# Recognition of an ArsR-type helix-turn-helix protein by an antibody Fv

The target was an HTH arsR-type domain-containing protein from the Patescibacteria group, possibly a single domain of it: MLMLKRCGVKIVDFMMTMGKFDRKDVESILDVSPATAKRLIQSLIKTRLIKQERMGSKDIFYMLNI

The starting binder was an antibody Fv, with each chain numbered sequentially: VH: QVQLQESGAELMKPGASVKLSCKTSGYTFTDHFIEWLKQRPGHGLEWVGEIDPETGWVKYNEKFKGRATFTADTSSNMAYMQLSSLTTEDSAIYYCARDGLIEGSGLAYWGQGTSVTVSS VL: DIVMTQSPSSLSVSAGEKVTLSCKSSQSLYNDFLFENFLAWYQQKPGQAPKLLIYGASTRASGVPDRFTGSGSGTDFTLTISSVQAEDLAVYYCQNLLFDPRTFGAGTKLELK

Backbone model:
Amino acid sequence: MLMLKRCGVKIVDFMMTMGKFDRKDVESILDVSPATAKRLIQSLIKTRLIKQERMGSKDIFYMLNI
Amino acid sequence: QVQLQESGAELMKPGASVKLSCKTSGYTFTDHFIEWLKQRPGHGLEWVGEIDPETGWVKYNEKFKGRATFTADTSSNMAYMQLSSLTTEDSAIYYCARDGLIEGSGLAYWGQGTSVTVSS
Amino acid sequence: DIVMTQSPSSLSVSAGEKVTLSCKSSQSLYNDFLFENFLAWYQQKPGQAPKLLIYGASTRASGVPDRFTGSGSGTDFTLTISSVQAEDLAVYYCQNLLFDPRTFGAGTKLELK
């Protein structure tokens, strides 16, 4: 719970500047493995903080769920 | 109920290739990586690597790079590991596993293991 | 590769005894951005897959009895079993979850006298 809140705060800070992010951005922001980054992203989706979007068949990114 | 069901035991000769399967159920297959692990008697557990079923992205432990290949079939919720150029050192139990949710890393869900025996 | 060192390699105890298992990593498993230790403990009984006991160094997984306690931070971690039960006889592994490859310790075998 506390880790997810910290992750959410750092992602929101990034989003205020960039507008969108991908898994590699989470890996860099939080210094975590690709698997950890995906798990955190999936958890934030389940809490409705972020949503997934696609640009083409393989271009996956995330943005705040407003 | 998250379940990972692995394929049955394999008896192999040196130099052959084996393809192990991991059937998943009880969750959205593309939401989580699948981890692969090797356990030899007396050598403990080794991380072989992982696949993201959503994209096909893979990462291999350098010890297995060039011999291990991971694939995933999202239409059947199946993950696969192929191991080539088998030697007796590859005789082991191989697991597929998935992490738990959110608050910690940790492999919360494991297959029952597939025994691979390589003998001449 | 990060090295995970477990001690002792084995021990024999009587039911009801308190036991303490050590796991040390060659690098800190503490993530400064998330303020969490990326360390898990597993229990493996003969013929079974490992079972997750502890994650985040100190959080019990669902369904794990209160007698199992994880502690420590950084490079030094401990699994304590406050009163060993017969069903606790197993090999216990720790795992690094911060760095790839996600290495395991060699395990501690717990036996009943």

The site was largely helical and rich in basic side chains. The light chain's first binding loop, CDR-L1, covered a patch formed by target M3, C7 and L30 and bordered by R6, K10 and D31. The heavy chain met target P34, A35 and Q42, and set acidic residues against target R23, K38, R39 and R54.

All structures and effects on binding came from a structure prediction model and its assessment of the interface, not from measurement. Each design was compared with its parent, the best design up to that point.

## CDR-L1 and the patch around target L30

The first design combined light-chain N31P and F35Y, and it scored far below the parent. Light-chain N31 had hydrogen-bonded to the backbone of target L30 and D31, while light-chain F35 lay against target R6. Proline cannot donate a hydrogen bond and restricts the shape of a loop, which may have disturbed this arrangement. The variant could not be placed reliably on the target, so its contacts were unknown.

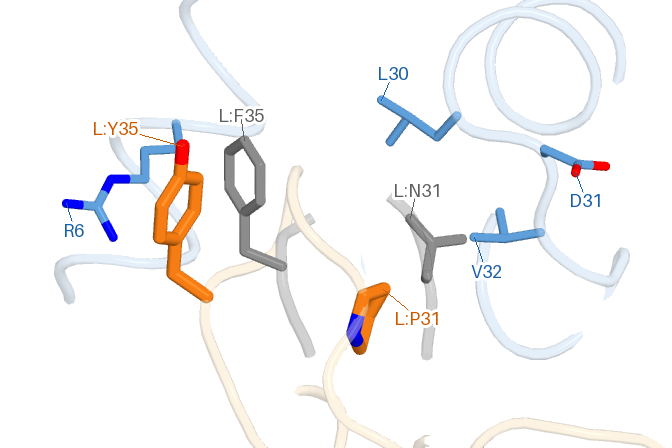
Light-chain N31P and F35Y near target R6, L30 and D31, with old side chains in gray, new ones in orange and target residues in blue. These views use one predicted model apiece and draw its polar contacts as dashes; a bond that most other predictions lack is treated as absent in the text.

With light-chain L34I and F35P, the Fv was predicted to bind much more weakly. Light-chain L34 had nestled among target M3, C7 and L30, with its backbone hydrogen-bonded to target R6. Isoleucine branches closer to the backbone, and the adjacent proline removed the aromatic ring that had met R6. Either could have spoiled the fit, but no dependable complex emerged to show how.

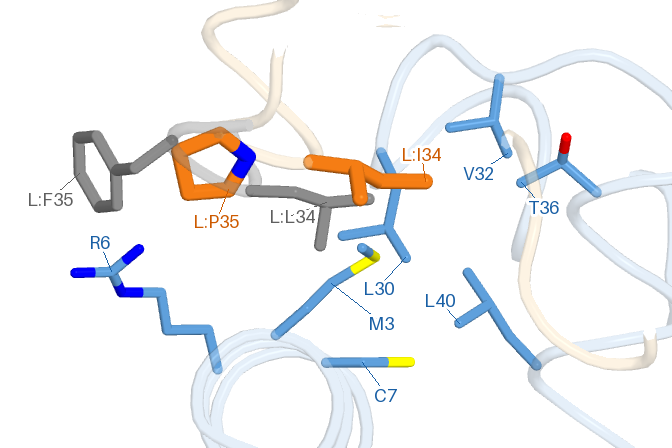
Light-chain L34I and F35P, laid onto the parent's pose, beside target M3, R6, C7 and L30.

The modelled interface deteriorated sharply with light-chain L34H and F35L. Histidine brought a polar ring to a position facing nonpolar target side chains, and leucine offered target R6 no flat surface to lie against. Both explanations were tentative, since the binding geometry was uncertain.

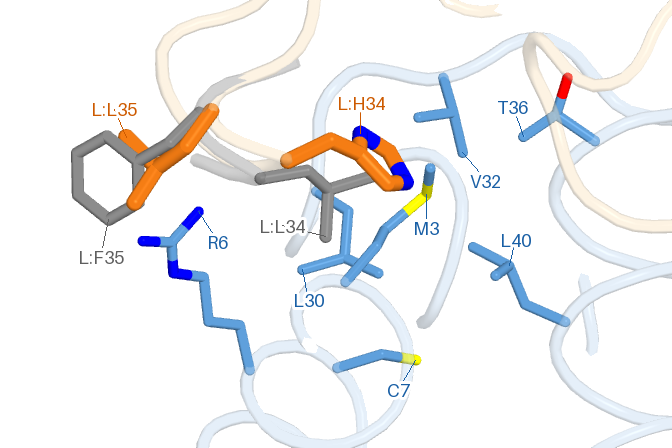
Light-chain L34H and F35L, superimposed on the parent's pose, with target M3, R6, C7 and L30.

Light-chain F33Y and L34W together were far inferior by the score. Light-chain F33 had rested against target K10, L30 and D31. The swaps added a hydroxyl there and a much larger ring next door, possibly crowding the loop around target L30, although the prediction was too unsure to confirm it.

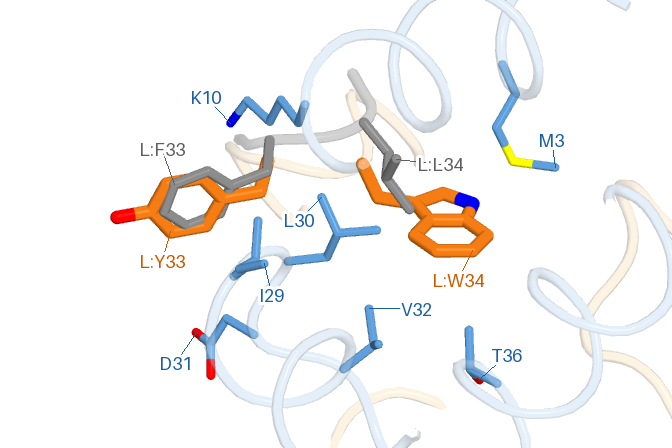
Light-chain F33Y and L34W near target M3, K10, L30 and D31.

## The heavy-chain loops and their light-chain neighbours

Pairing heavy-chain L101W with light-chain E36H was expected to hurt. Heavy-chain L101 had only grazed target R39, and tryptophan found no lasting partner, while light-chain H36 kept the contact with target M3. Elsewhere, heavy-chain E103 gained a contact with target L40, but heavy-chain D31 left target Q42, and heavy-chain E54 lost its hydrogen bond to target Q52 and its contact with I60. The cost may therefore have arisen away from the swapped positions.

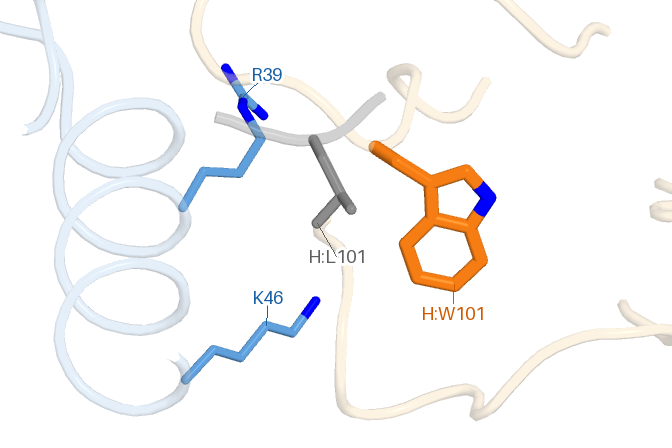
Heavy-chain L101W with target R39 and K46.

A design carrying heavy-chain I102T and light-chain L34F scored far below the parent. Heavy-chain I102 had touched target L4 and S43, and threonine offered less nonpolar surface. Phenylalanine, meanwhile, required room for a rigid ring beside target M3, C7 and L30. Without a trustworthy structure, neither explanation could be checked.

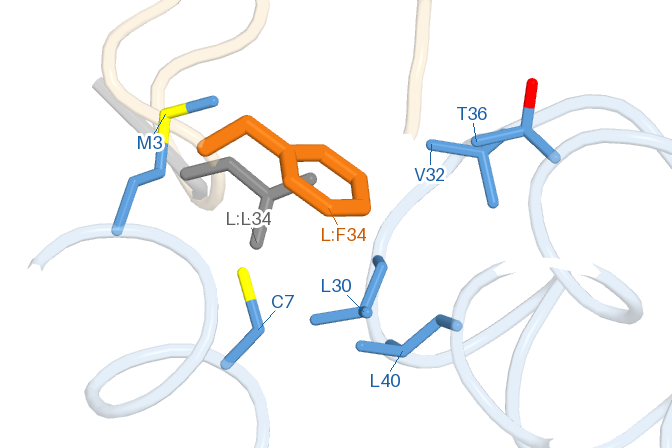
Light-chain L34F beside target M3, C7 and L30.

Much weaker binding was predicted for light-chain F33M with light-chain L98E. A flexible chain replaced the ring near target K10 and L30, and a carboxylate appeared at a position that had brushed target D31. Repulsion between the two acids was plausible, but the Fv had no well-defined placement.

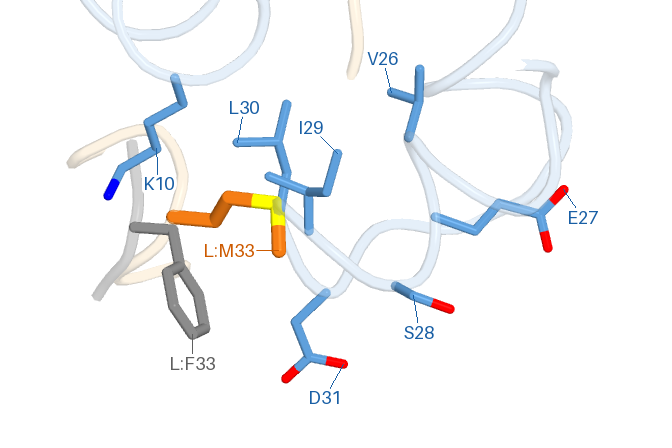
Light-chain F33M, laid onto the parent's pose, near target K10, L30 and D31.

Heavy-chain D52Y and light-chain F33Y were expected to hurt badly. Heavy-chain D52 had formed salt bridges with target R23 and K38, which neutral tyrosine could not reproduce. The new contacts were unresolved, and because light-chain F33Y again came with a second swap, its own effect remained unknown.

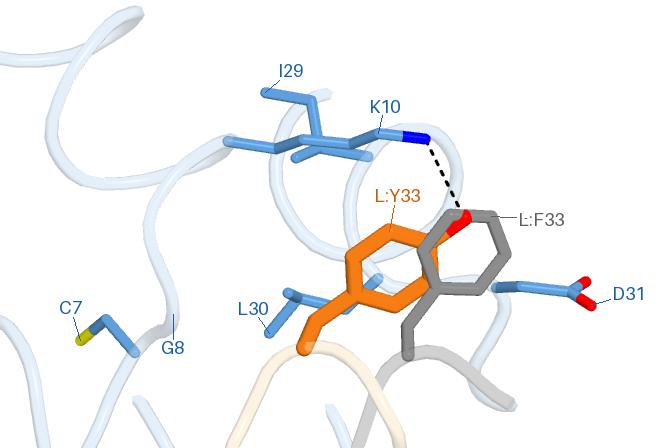
Light-chain F33Y with target K10, L30 and D31.

The combination of heavy-chain E54R and I102G was greatly inferior by the score. Heavy-chain E54 had made salt bridges to target K38 and R54, a hydrogen bond to Q52 and a contact with I60. Arginine would present a positive charge to this basic cluster, while glycine removed the side chain that had met target L4 and S43. Both were likely liabilities, though the model settled on no reliable arrangement.

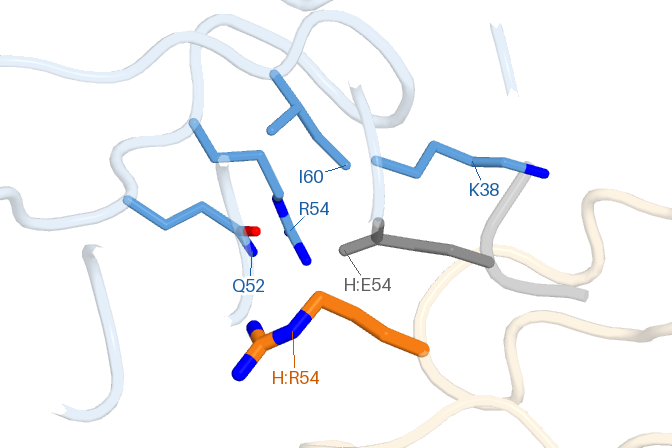
Heavy-chain E54R among target K38, Q52, R54 and I60.

When heavy-chain I102V accompanied light-chain N31Y, the modelled interface deteriorated severely. Valine shortened the heavy-chain residue only modestly, whereas tyrosine replaced the compact amide at the position bonded to the backbone of target L30 and D31. As with the earlier proline, loss of that bonding was a reasonable guess, unsupported by any dependable structure.

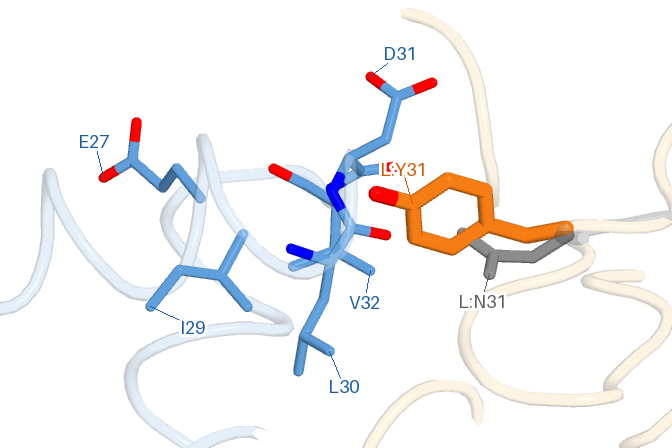
Light-chain N31Y, superimposed on the parent's pose, near target L30, D31 and V32.

The design with heavy-chain D31N and light-chain F33I was predicted to bind more tightly, and it became the parent. Heavy-chain N31 preserved the contact with target Q42. Light-chain I33 still met target K10 and L30, gave up target D31 and gained a backbone hydrogen bond to target R6. Heavy-chain F33 also reached target R23, while heavy-chain I102 lost target L4 and S43. A compact, branched side chain may have let CDR-L1 settle more comfortably, but the gain could not be assigned to either swap alone.

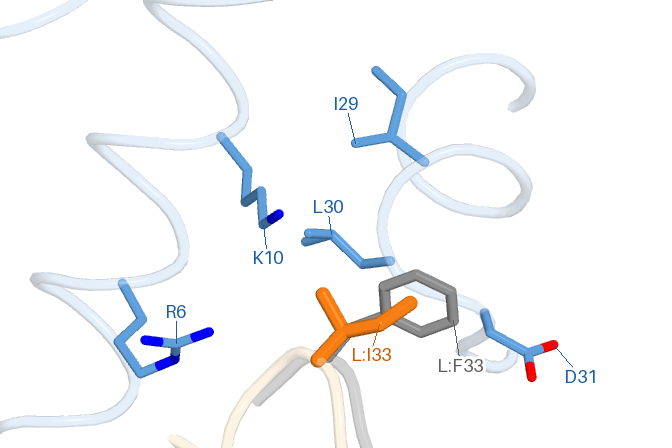
Light-chain F33I beside target R6, K10, L30 and D31.

## Around target T36 and R39

On this parent, light-chain F35Y and F38T scored far lower. Light-chain F35 had lain against target R6, and light-chain F38 against target M3 and T36. Threonine was probably too short to span the latter pair, and the added hydroxyl of tyrosine may also have mattered. The variant's position on the target was too uncertain to tell.

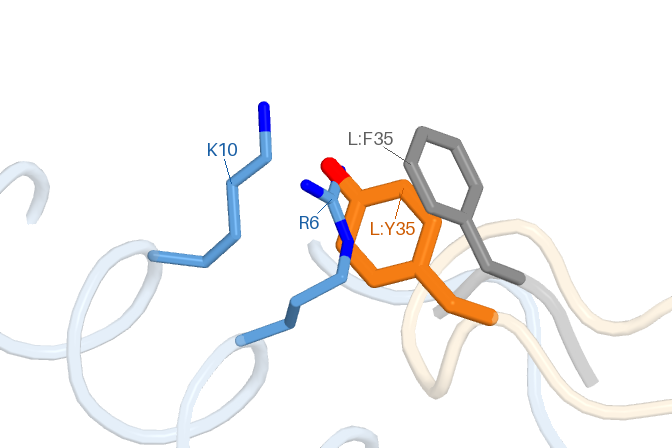
Light-chain F35Y, laid onto the parent's pose, with target R6 and K10.

Light-chain L34Y with light-chain R102S was predicted to bind far more weakly. Tyrosine retained the contacts with target M3, C7 and L30 and added V32 and T36, and heavy-chain E103 also reached target T36. Light-chain R102 had only skimmed target S33 and A35, and serine made no persistent contact. These changes did not explain so large a decline, and they showed that touching more of the target need not improve a design.

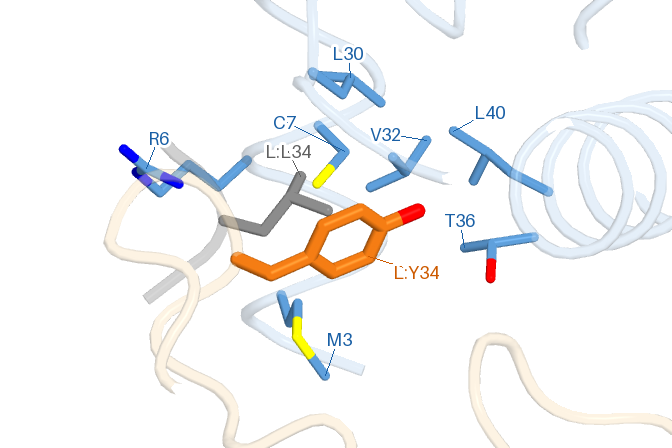
Light-chain L34Y among target M3, C7, L30, V32 and T36.

The modelled interface improved with heavy-chain S105D and light-chain F99K, and both were carried forward. Heavy-chain S105 had scarcely reached target R39. Aspartate formed a salt bridge with it, hydrogen-bonded to target T36 and lay against both. The backbone of heavy-chain L101 also gained a hydrogen bond to target R39, while heavy-chain D99 lost its salt bridge to that arginine. Light-chain position 99 had no stable target contact before or after, so the aspartate was the likelier contributor, although it was never tested alone.

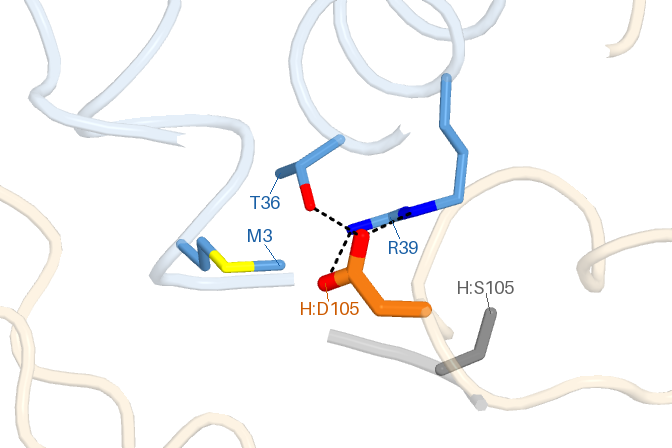
Heavy-chain S105D with target M3, T36 and R39.

Light-chain F35E and R102L scored about level with the new parent and were not kept. Glutamate maintained the contact with target R6 and added a salt bridge, whereas leucine lost the hydrogen bonds that light-chain R102 now made to target S33 and T36. Heavy-chain D105 let go of target T36, and heavy-chain L101 lost its bond to target R39. In return, heavy-chain D99 recovered its salt bridge, light-chain F38 met target M3, and light-chain L98 bonded backbone to backbone with target S33. The gains and losses may have cancelled.

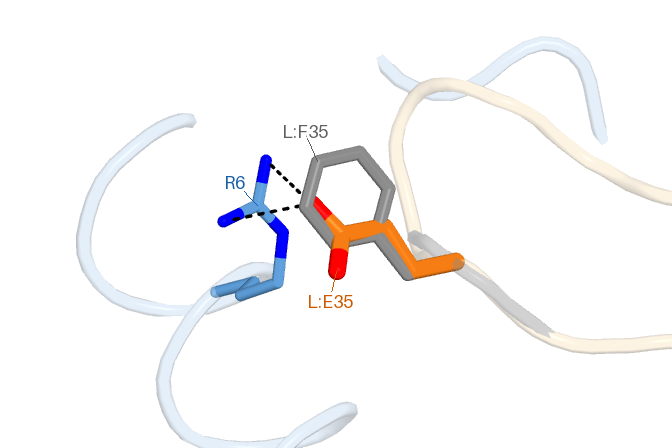
Light-chain F35E beside target R6.

## The surface around target P34 and A35

Heavy-chain F33A and T55S were expected to hurt greatly. The ring of heavy-chain F33 had covered target R23, P34, A35 and K38, whereas heavy-chain T55 made only glancing contact with target K58 and I60. Alanine could not supply so broad a surface, making loss of the ring the more plausible cause. The variant yielded no credible complex in which to examine this.

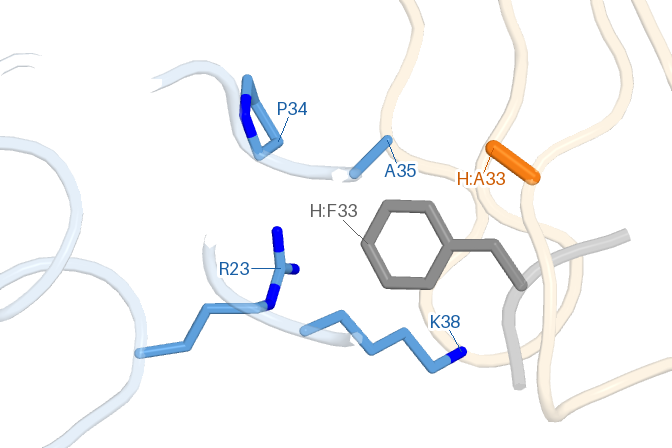
Heavy-chain F33A near target R23, P34, A35 and K38.

Predicted binding was essentially unchanged by heavy-chain D99F with light-chain L98Y, so the parent stayed. Phenylalanine traded a contact with target R39 for one with A35, and tyrosine, replacing a marginal touch on target S33, lay against target D31 and hydrogen-bonded to it. Light-chain L34 gained a contact with target R6, while heavy-chain D105 lost its close packing against target R39. The acid at heavy-chain position 99 may have been dispensable because heavy-chain D105 already supplied the salt bridge.

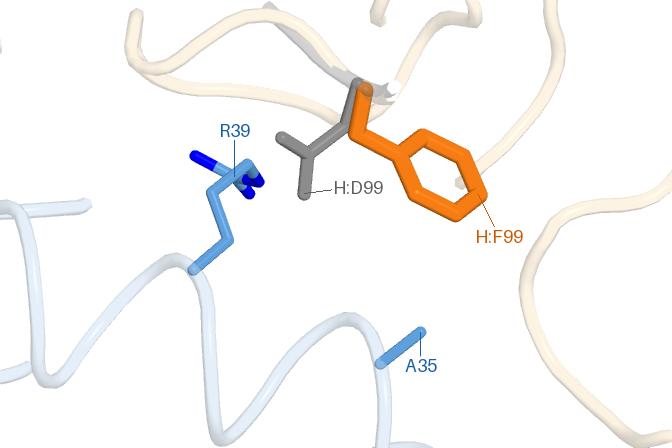
Heavy-chain D99F with target A35 and R39.

Heavy-chain W57Y with light-chain L98Y was neither clearly superior nor inferior by the score, and it was not adopted. The smaller heavy-chain ring still rested on target P34, consistent with the tendency of aromatic faces to associate with proline. Light-chain Y98 again touched and hydrogen-bonded to target D31, without an evident net benefit in either pairing.

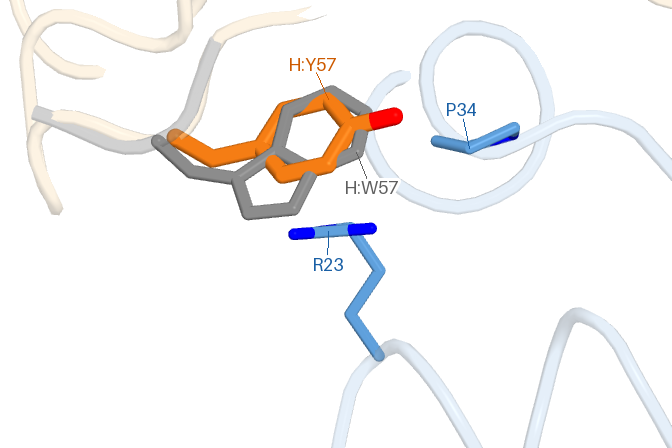
Heavy-chain W57Y near target R23 and P34.

## The interface as a whole

The best design carried heavy-chain D31N and S105D together with light-chain F33I and F99K. It scored far above the starting Fv, and its interface was predicted with confidence.

Its sequence was: VH: QVQLQESGAELMKPGASVKLSCKTSGYTFTNHFIEWLKQRPGHGLEWVGEIDPETGWVKYNEKFKGRATFTADTSSNMAYMQLSSLTTEDSAIYYCARDGLIEGDGLAYWGQGTSVTVSS VL: DIVMTQSPSSLSVSAGEKVTLSCKSSQSLYNDILFENFLAWYQQKPGQAPKLLIYGASTRASGVPDRFTGSGSGTDFTLTISSVQAEDLAVYYCQNLLKDPRTFGAGTKLELK

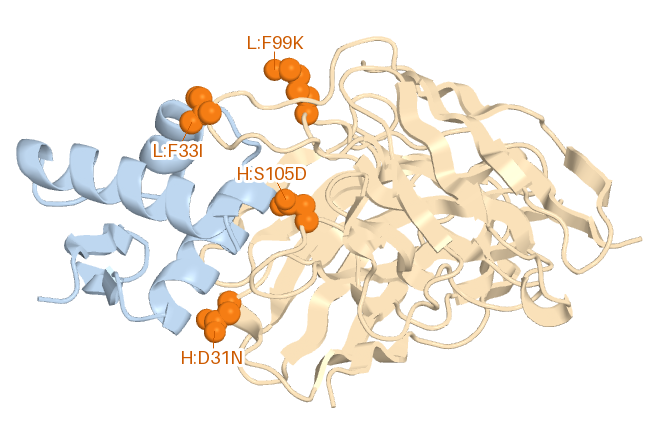
The final complex, with the target in pale blue, the binder in pale orange and the side chains that differ from the start as orange spheres.

Against the basic face of this target, the predictions favored well-placed acids: heavy-chain D52 and E54 at target K38, the latter also reaching target R54, and heavy-chain D105 at target T36 and R39. They favored a broad ring at heavy-chain F33 over target P34 and A35, while heavy-chain position 57 accepted tryptophan or tyrosine.

Around target L30, the preferred arrangement was a small amide at light-chain N31 to bond with the target backbone, followed by compact aliphatic side chains at light-chain I33 and L34. Light-chain F38 supplied a ring against target T36. Every design that replaced light-chain N31 or L34 scored far below its parent, including those with conservative swaps at L34.

Because all swaps came in pairs, these positional preferences remained inferences. Taken together, the predictions argued against prolines in CDR-L1, bulky rings at light-chain positions 31 and 34, shrinking heavy-chain F33 or light-chain F38, and removing or reversing the negative charges facing target K38.